Fitting a nanobody to a Shewanella CesT family chaperone

A surface that mixes oily, polar and acidic side chains poses a chemical problem: a binder must cover the hydrophobic parts while giving the polar groups partners to replace the water they lose. The target, a CesT family type III secretion system chaperone from an unclassified Shewanella, presented such a surface, built mostly from helices. Every structure and outcome here was computed, and no affinity was measured.

Target sequence: MITTWLAQLGIASLNSAEDVFNITVDQGPNILFEKELGDWLMAARIGPCPRDLSQGKWLVMLQINGPFSPMAPFHITVDTAGDILLWSRISESEISLELLNLRYQALLEYYTYLDNFLYKEESTEAQVTPRTMTGSFNFV

Starting nanobody sequence: EVQLVESGGGLVQAGGSLGLSCSASGLIFSEFSMGWYRQAPGKQREFVARIFLSGNTVYADTVKGRFTISRDNAKNTVYLQMNSLKPEDTAVYYCSSIDPFVPTYWGQGTLVTVSS

Folding the sequences together gives this model.
Amino acid sequence: MITTWLAQLGIASLNSAEDVFNITVDQGPNILFEKELGDWLMAARIGPCPRDLSQGKWLVMLQINGPFSPMAPFHITVDTAGDILLWSRISESEISLELLNLRYQALLEYYTYLDNFLYKEESTEAQVTPRTMTGSFNFV
Amino acid sequence: EVQLVESGGGLVQAGGSLGLSCSASGLIFSEFSMGWYRQAPGKQREFVARIFLSGNTVYADTVKGRFTISRDNAKNTVYLQMNSLKPEDTAVYYCSSIDPFVPTYWGQGTLVTVSS
């Protein structure tokens, strides 16, 4: 399924273990797909956790991470390297080209919202350009 | 107050066409991706189409190639053009506004009936 979906995007599939796929999006996130116990985990690195993130912003991150959040089924976590990850679980029984297209476009959109939210100055009006996360990562 | 108001529903013969629209007020429309869902009697609500802020679109497999979602940010309106309608397309159609930082807003729905 993932290889078929990547072909639709015009991306040649290359995986190191058949259960892992890594996609680099130009001027966007690096997206990892990893299969575990019959489910796929789809994850993107947003960026390093800000050292000075306000208490109010932490509370919003917890709220949007809740079970009834409009962002569901996406979740946010901080990995062991201190990077904020945006991730979603895709059940093998639910996976389809339609679901993958929907989750991919949603992930790209939520990546932009979170990049802006986490790295934009809170009290500044005229601030403009969202931080663009760039980078190619092999699966870590 | 956010309001989403669907219009354009009605009775149509199989093989026909129908255009739905959804007018939004009380929100900054250009900041929301927009979607269409439908619910047939006795069934769960199902995804039909979504248009993202990028302009990219995604469709349910059951409607792909027959339905087209579009938006006009100047008019705060999202559209669903439905062609080659089938009796299986009979449902109440809902528009929704989607943003991770605010509740998802829903319209009241518009009924589409496709007769054979």

Residues are numbered sequentially along each chain, without an antibody numbering scheme. In the starting model, the nanobody's second binding loop, CDR2, lay along the target from Asn101 to Tyr113. CDR3 met a hydrophobic patch that included target Met71, Tyr110 and Phe117, while CDR1 hydrogen-bonded to target Glu109 and Tyr113. Each mutant was made from and compared with the current lead, the best design up to that point.

1. R50F/F52Y altered two CDR2 residues. Binder Arg50 had formed a salt bridge with target Glu109, and binder Phe52 had rested against target Leu102, Gln105, Ala106 and Glu109. The modelled interface deteriorated sharply, and the starting design remained the lead. The mutant could not be placed reliably on the target. Phenylalanine cannot replace a salt bridge, and tyrosine's hydroxyl may have crowded the helix, but the two effects were not separated.

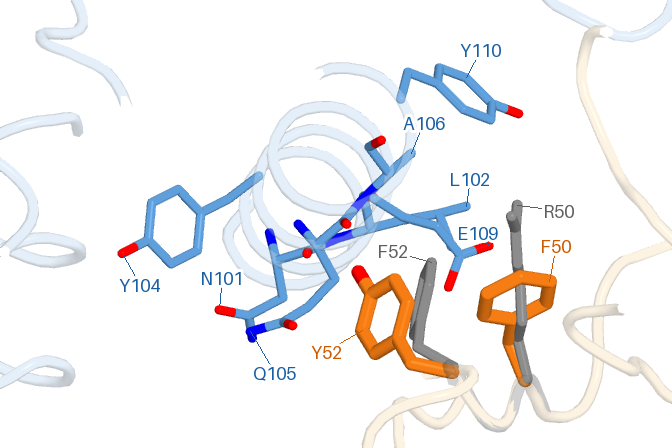
R50F/F52Y is overlaid on the earlier pose near target Leu102, Gln105, Ala106 and Glu109, with old side chains gray, new ones orange and target residues blue. Only one of the repeated predictions is pictured each time, with dashes for its possible hydrogen bonds; the discussion ignores those that don't recur across predictions.

2. P100T replaced the CDR3 proline that sat against target Met71, Tyr110 and Tyr113. Predicted binding was greatly reduced, and no dependable binding geometry emerged. Proline supplies a compact nonpolar ring and restricts the backbone, so threonine may have cost both fit and loop shape.

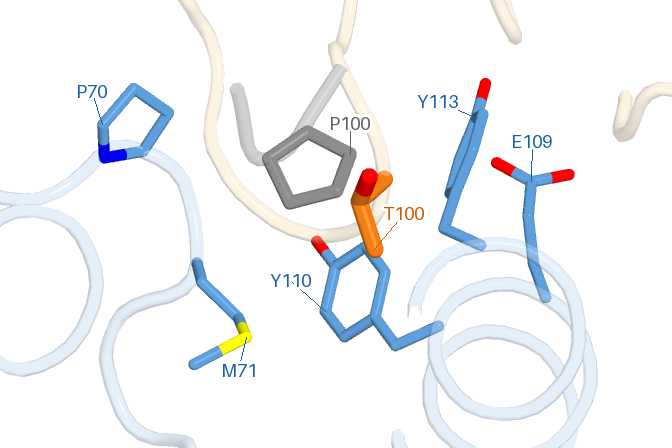
P100T is superimposed on the earlier pose beside target Met71, Tyr110 and Tyr113.

3. S54N/Y59D changed two peripheral CDR2 residues: Ser54 had only grazed target Gln105, as Tyr59 had target Glu98. The modelled interface improved, and this mutant became the current lead. Binder Asn54 now hydrogen-bonded to target Gln105, while binder Asp59 stayed in marginal contact with target Glu98. The longer reach of the amide offered one explanation, although either mutation could have supplied the gain.

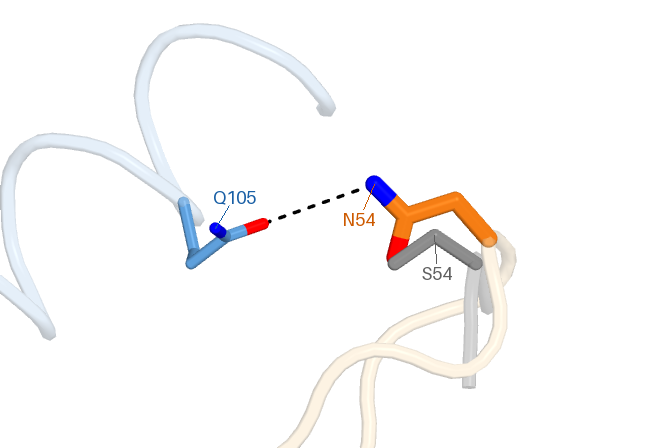
S54N is shown with target Gln105.

4. R50E reversed the charge of binder Arg50, which in the current lead touched target Leu102 and paired with target Glu109. The mutation was computed to be strongly unfavorable and was discarded. The model found no convincing pose, probably because an attractive ion pair had become two repelling carboxylates.

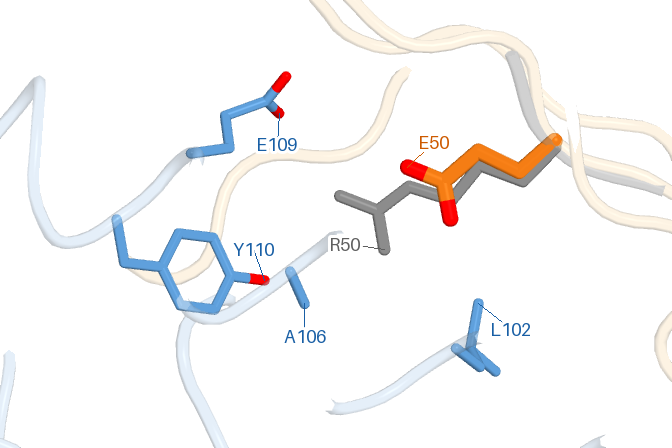
R50E is overlaid on the earlier pose near target Leu102, Glu109 and Tyr110.

5. D99N exchanged an acid for its amide in CDR3, where Asp99 had both hydrogen-bonded to target Tyr113 and leaned against it. Predicted binding was greatly improved, and D99N joined S54N/Y59D in the current lead. Binder Asn99 kept the packing but lost the hydrogen bond, so the contacts alone did not explain the gain. A neutral amide may have been cheaper to strip of water beside a hydrophobic patch.

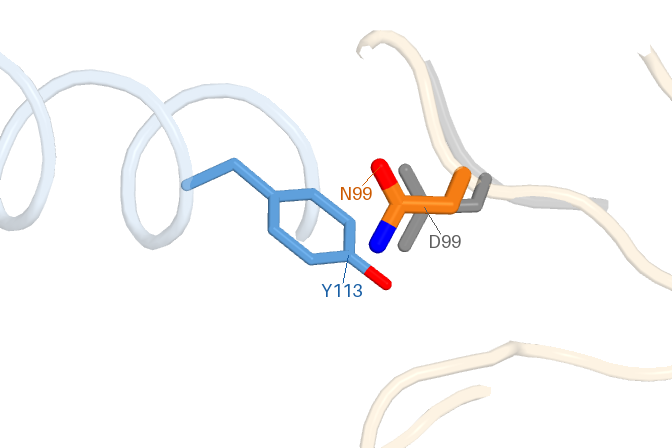
D99N is shown beside target Tyr113.

6. E31W put a large aromatic group in CDR1, where Glu31 had hydrogen-bonded to target Tyr113 through its backbone. The modelled interface deteriorated markedly, and the lead was kept. Binder Trp31 preserved that bond and added contact with target Gln127, leaving no evident cause among the contacts. An extra contact did not guarantee a better prediction.

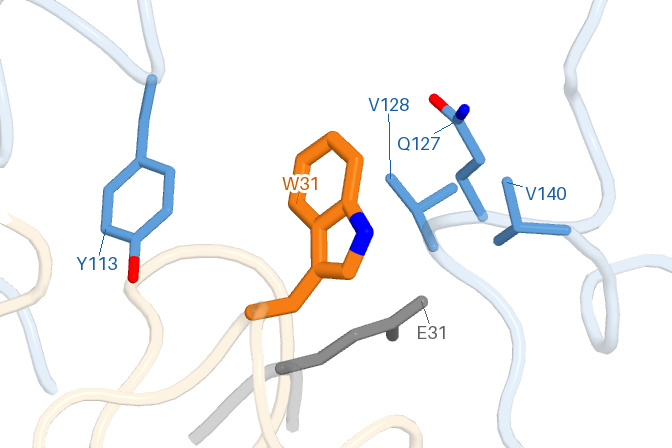
E31W is shown with target Tyr113, Gln127, Val128 and Val140.

7. N54S/V102L restored serine at binder position 54, where asparagine had hydrogen-bonded to target Gln105, and enlarged binder Val102, which had just brushed target Pro70. Predicted binding was essentially unchanged, so the lead stayed as it was. Serine lost the hydrogen bond, and leucine remained at the fringe. Unless the leucine compensated, that bond was probably worth little, which raised the possibility that Y59D had contributed to the earlier gain.

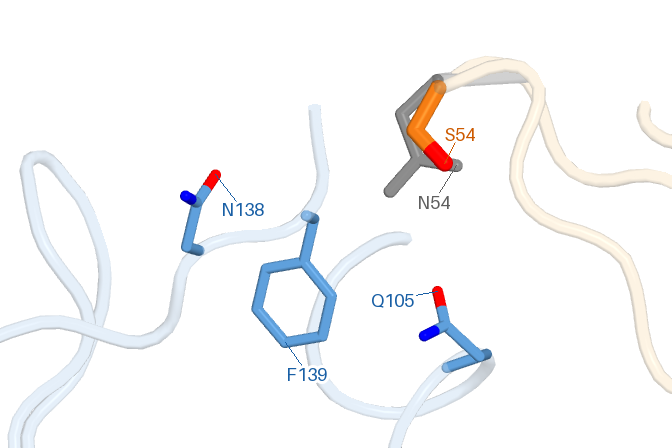
N54S is shown near target Gln105, Asn138 and Phe139.

8. P100M placed a flexible hydrophobic side chain where binder Pro100 had met target Met71, Tyr110 and Tyr113. It was computed to be highly unfavorable and was dropped, with no trustworthy pose to inspect. Since nonpolar methionine fared poorly just as threonine had, the ring's shape or backbone restraint seemed more important than hydrophobicity alone.

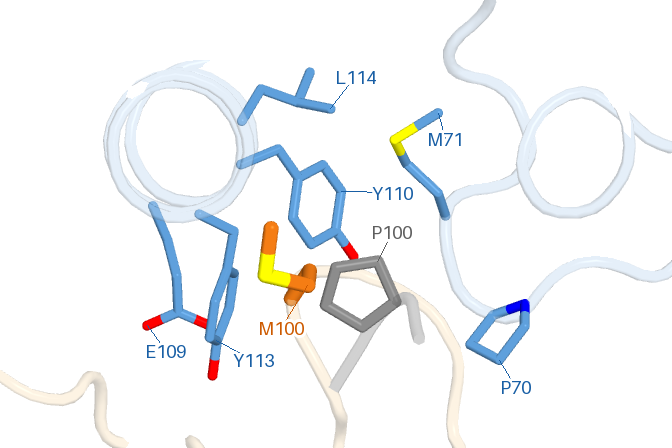
P100M is superimposed on the earlier pose among target Met71, Tyr110, Tyr113 and Leu114.

9. F52I substituted a branched aliphatic group for the binder ring that covered target Leu102, Gln105, Ala106 and Glu109. Predicted binding was sharply reduced, and the lead kept its phenylalanine. The mutant's placement was uncertain. Isoleucine probably could not reproduce the broad, flat surface that the ring laid across neighboring helical turns.

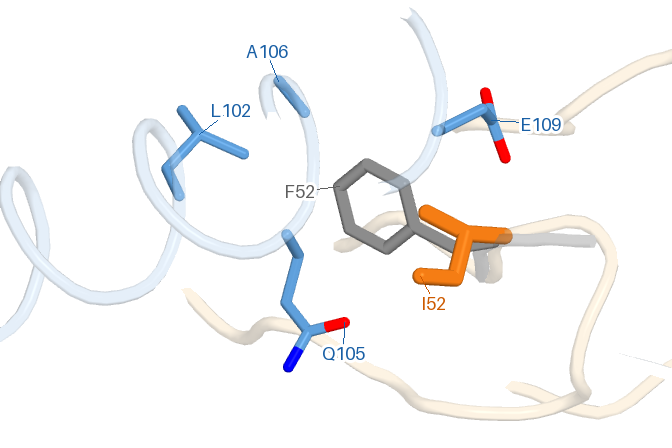
F52I is overlaid on the earlier pose against target Leu102, Gln105, Ala106 and Glu109.

10. N54Q/D59S lengthened the binder amide that bonded to target Gln105 and removed the binder acid that skimmed target Glu98. The modelled interface deteriorated, and neither mutation was retained. Binder Gln54 made no persistent target contact, while binder Ser59 remained peripheral. The longer amide may have fitted poorly, but because the same hydrogen bond had vanished without a net penalty in mutant 7, the change at position 59 was also a candidate.

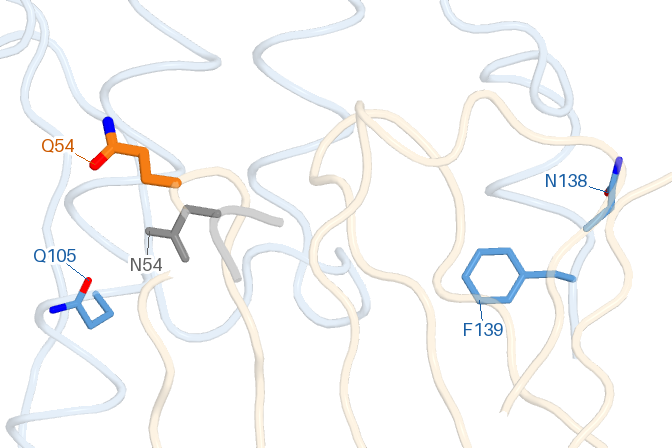
N54Q is shown with target Gln105, Asn138 and Phe139.

11. N54W introduced an indole ring in place of binder Asn54, a hydrogen-bond partner of target Gln105. The change was computed to be very unfavorable and was set aside. Tryptophan reached target Leu108, Glu109 and Thr112, but the hydrogen bond disappeared and binder Phe52 lost contact with target Leu102. The added bulk appeared to have disturbed the neighboring packing.

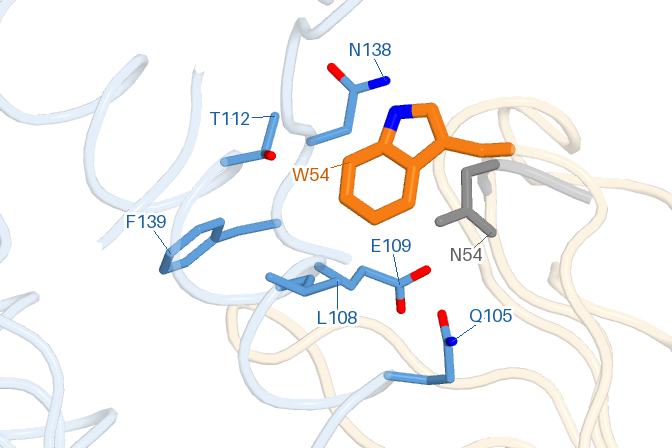
N54W is shown among target Gln105, Leu108, Glu109 and Thr112.

12. L53E made binder Leu53 acidic. The leucine had lain against target Glu109 and Tyr113, with a backbone hydrogen bond to that glutamate. Predicted binding was severely reduced, and the lead stood. No reliable complex was obtained, plausibly because the mutation removed nonpolar cover from the tyrosine and brought like charges together.

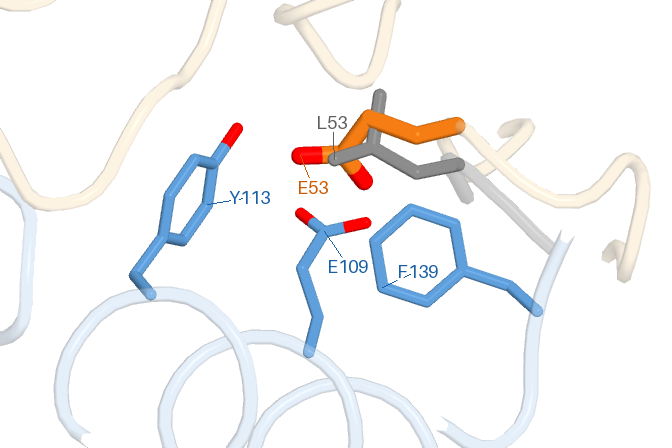
L53E is superimposed on the earlier pose near target Glu109, Tyr113 and Phe139.

13. F52L put leucine in place of binder Phe52, which spanned target Leu102, Gln105, Ala106 and Glu109. The modelled interface deteriorated greatly, and the mutation was left behind. As with isoleucine, the binding geometry was unresolved. The two results suggested that an aliphatic side chain of this size could not stand in for the ring, wherever it branched.

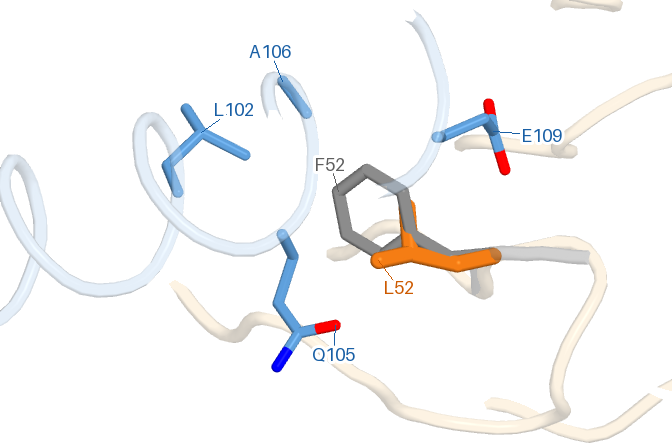
F52L is overlaid on the earlier pose beside target Leu102, Gln105, Ala106 and Glu109.

14. V58D/F101L changed two loops. Binder Val58 had contacted target Asn101, Leu102 and Gln105, while binder Phe101 had nestled among target Val60, Ile64, Tyr113 and Phe117. The pair was computed to be strongly unfavorable and was not carried forward. The model gave no credible placement. Burying a charge against the target's leucine, underfilling its hydrophobic patch, or both could have been responsible.

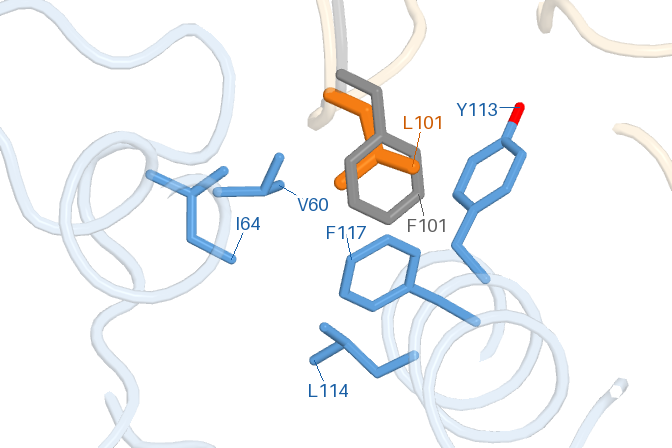
F101L is shown with target Val60, Ile64, Tyr113 and Phe117.

15. N99G/P100I replaced adjacent CDR3 residues: Asn99 had touched target Tyr113, and Pro100 had touched target Met71, Tyr110 and Tyr113. Predicted binding was much reduced, leaving the lead in place. New contacts could not be assigned with confidence. Adding glycine while removing proline probably loosened the loop, although the earlier single mutants suggested that losing proline could have been enough.

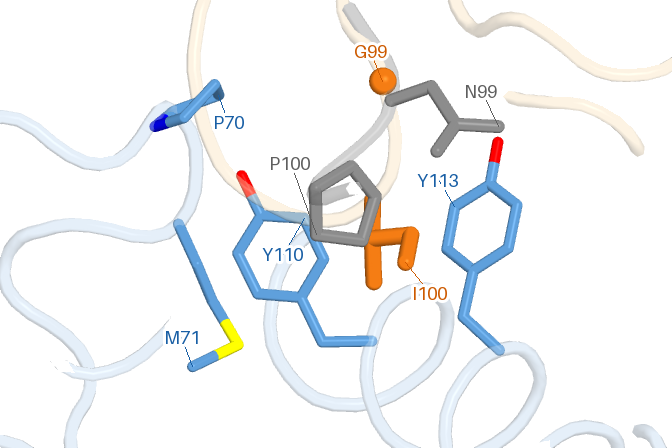
N99G/P100I is superimposed on the earlier pose near target Pro70, Met71, Tyr110 and Tyr113.

16. E31F/F32H altered CDR1, where Glu31 had made a backbone hydrogen bond to target Tyr113 and Phe32 had lightly touched the same residue. The modelled interface deteriorated substantially, and both mutations were discarded. The bond and the light touch both persisted, so the contacts did not account for the loss. Together with E31W, this hinted that binder position 31 preferred glutamate to an aromatic residue, though F32H may have contributed.

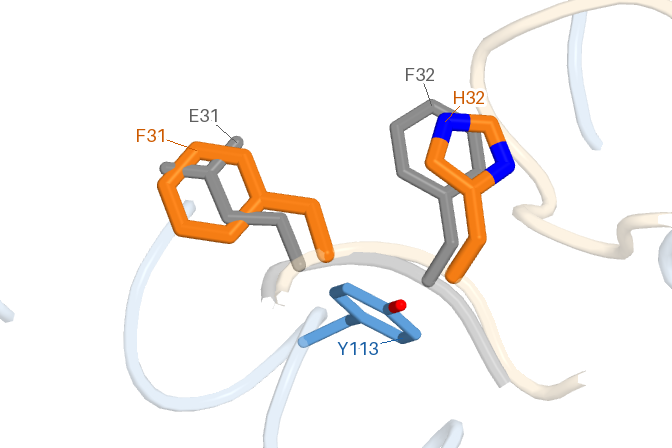
E31F/F32H is shown beside target Tyr113.

17. P100K introduced a long, positively charged side chain where binder Pro100 had fitted against target Met71, Tyr110 and Tyr113. It was computed to be highly unfavorable, and the lead was retained. No well-defined pose resulted. Loss of the proline ring was again the likely cause, perhaps compounded by a charge in largely nonpolar surroundings.

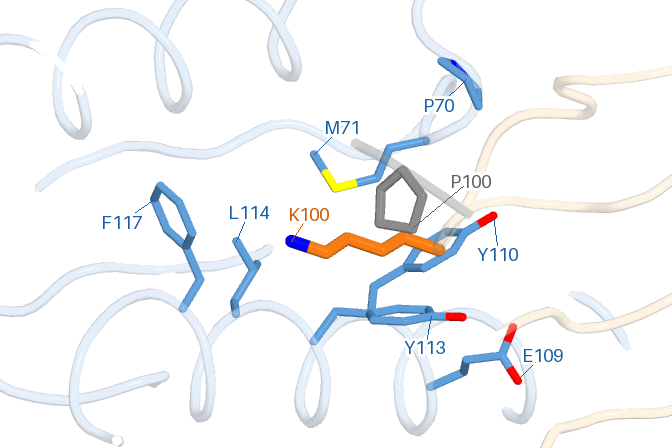
P100K is overlaid on the earlier pose among target Met71, Glu109, Tyr110 and Tyr113.

The best design overall was mutant 5, carrying S54N/Y59D/D99N. Its predicted binding was greatly improved over the start, and its interface was modelled with moderate confidence.

Final nanobody sequence: EVQLVESGGGLVQAGGSLGLSCSASGLIFSEFSMGWYRQAPGKQREFVARIFLNGNTVDADTVKGRFTISRDNAKNTVYLQMNSLKPEDTAVYYCSSINPFVPTYWGQGTLVTVSS

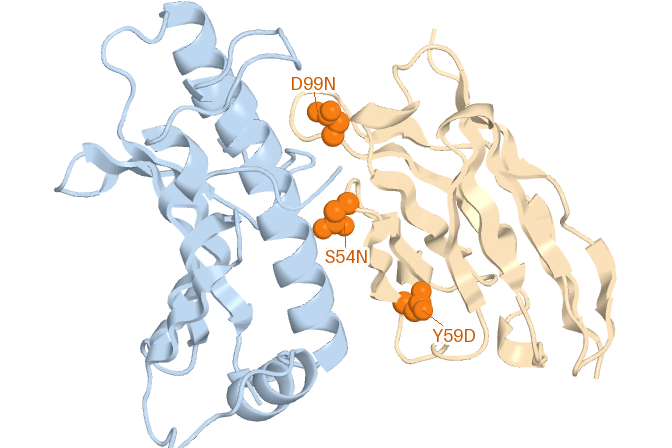
The whole final complex is shown with the target pale blue, the binder pale orange and the side chains that differ from the start as orange spheres.

Along the target helix, the predictions favored a binder that satisfied target Glu109 and covered the surface around it. Binder Arg50 supplied the positive charge and, in the final model, also hydrogen-bonded to target Tyr110. Binder Ser33 and the Leu53 backbone gave the glutamate further partners. The cover came from an aromatic ring at binder position 52 and nonpolar side chains at 47, 53 and 58. At the hydrophobic patch, the predictions favored a neutral amide at binder position 99 and proline at 100, followed by phenylalanine at 101, although positions 58 and 101 were only changed together.

At the edge, binder position 54 appeared to suit a small polar residue, and the separate value of binder Asp59 remained unsettled. The predictions argued against acids at binder positions 50, 53 and 99, bulky aromatics at 31 and 54, aliphatic substitutes at 52, and replacing the proline at 100.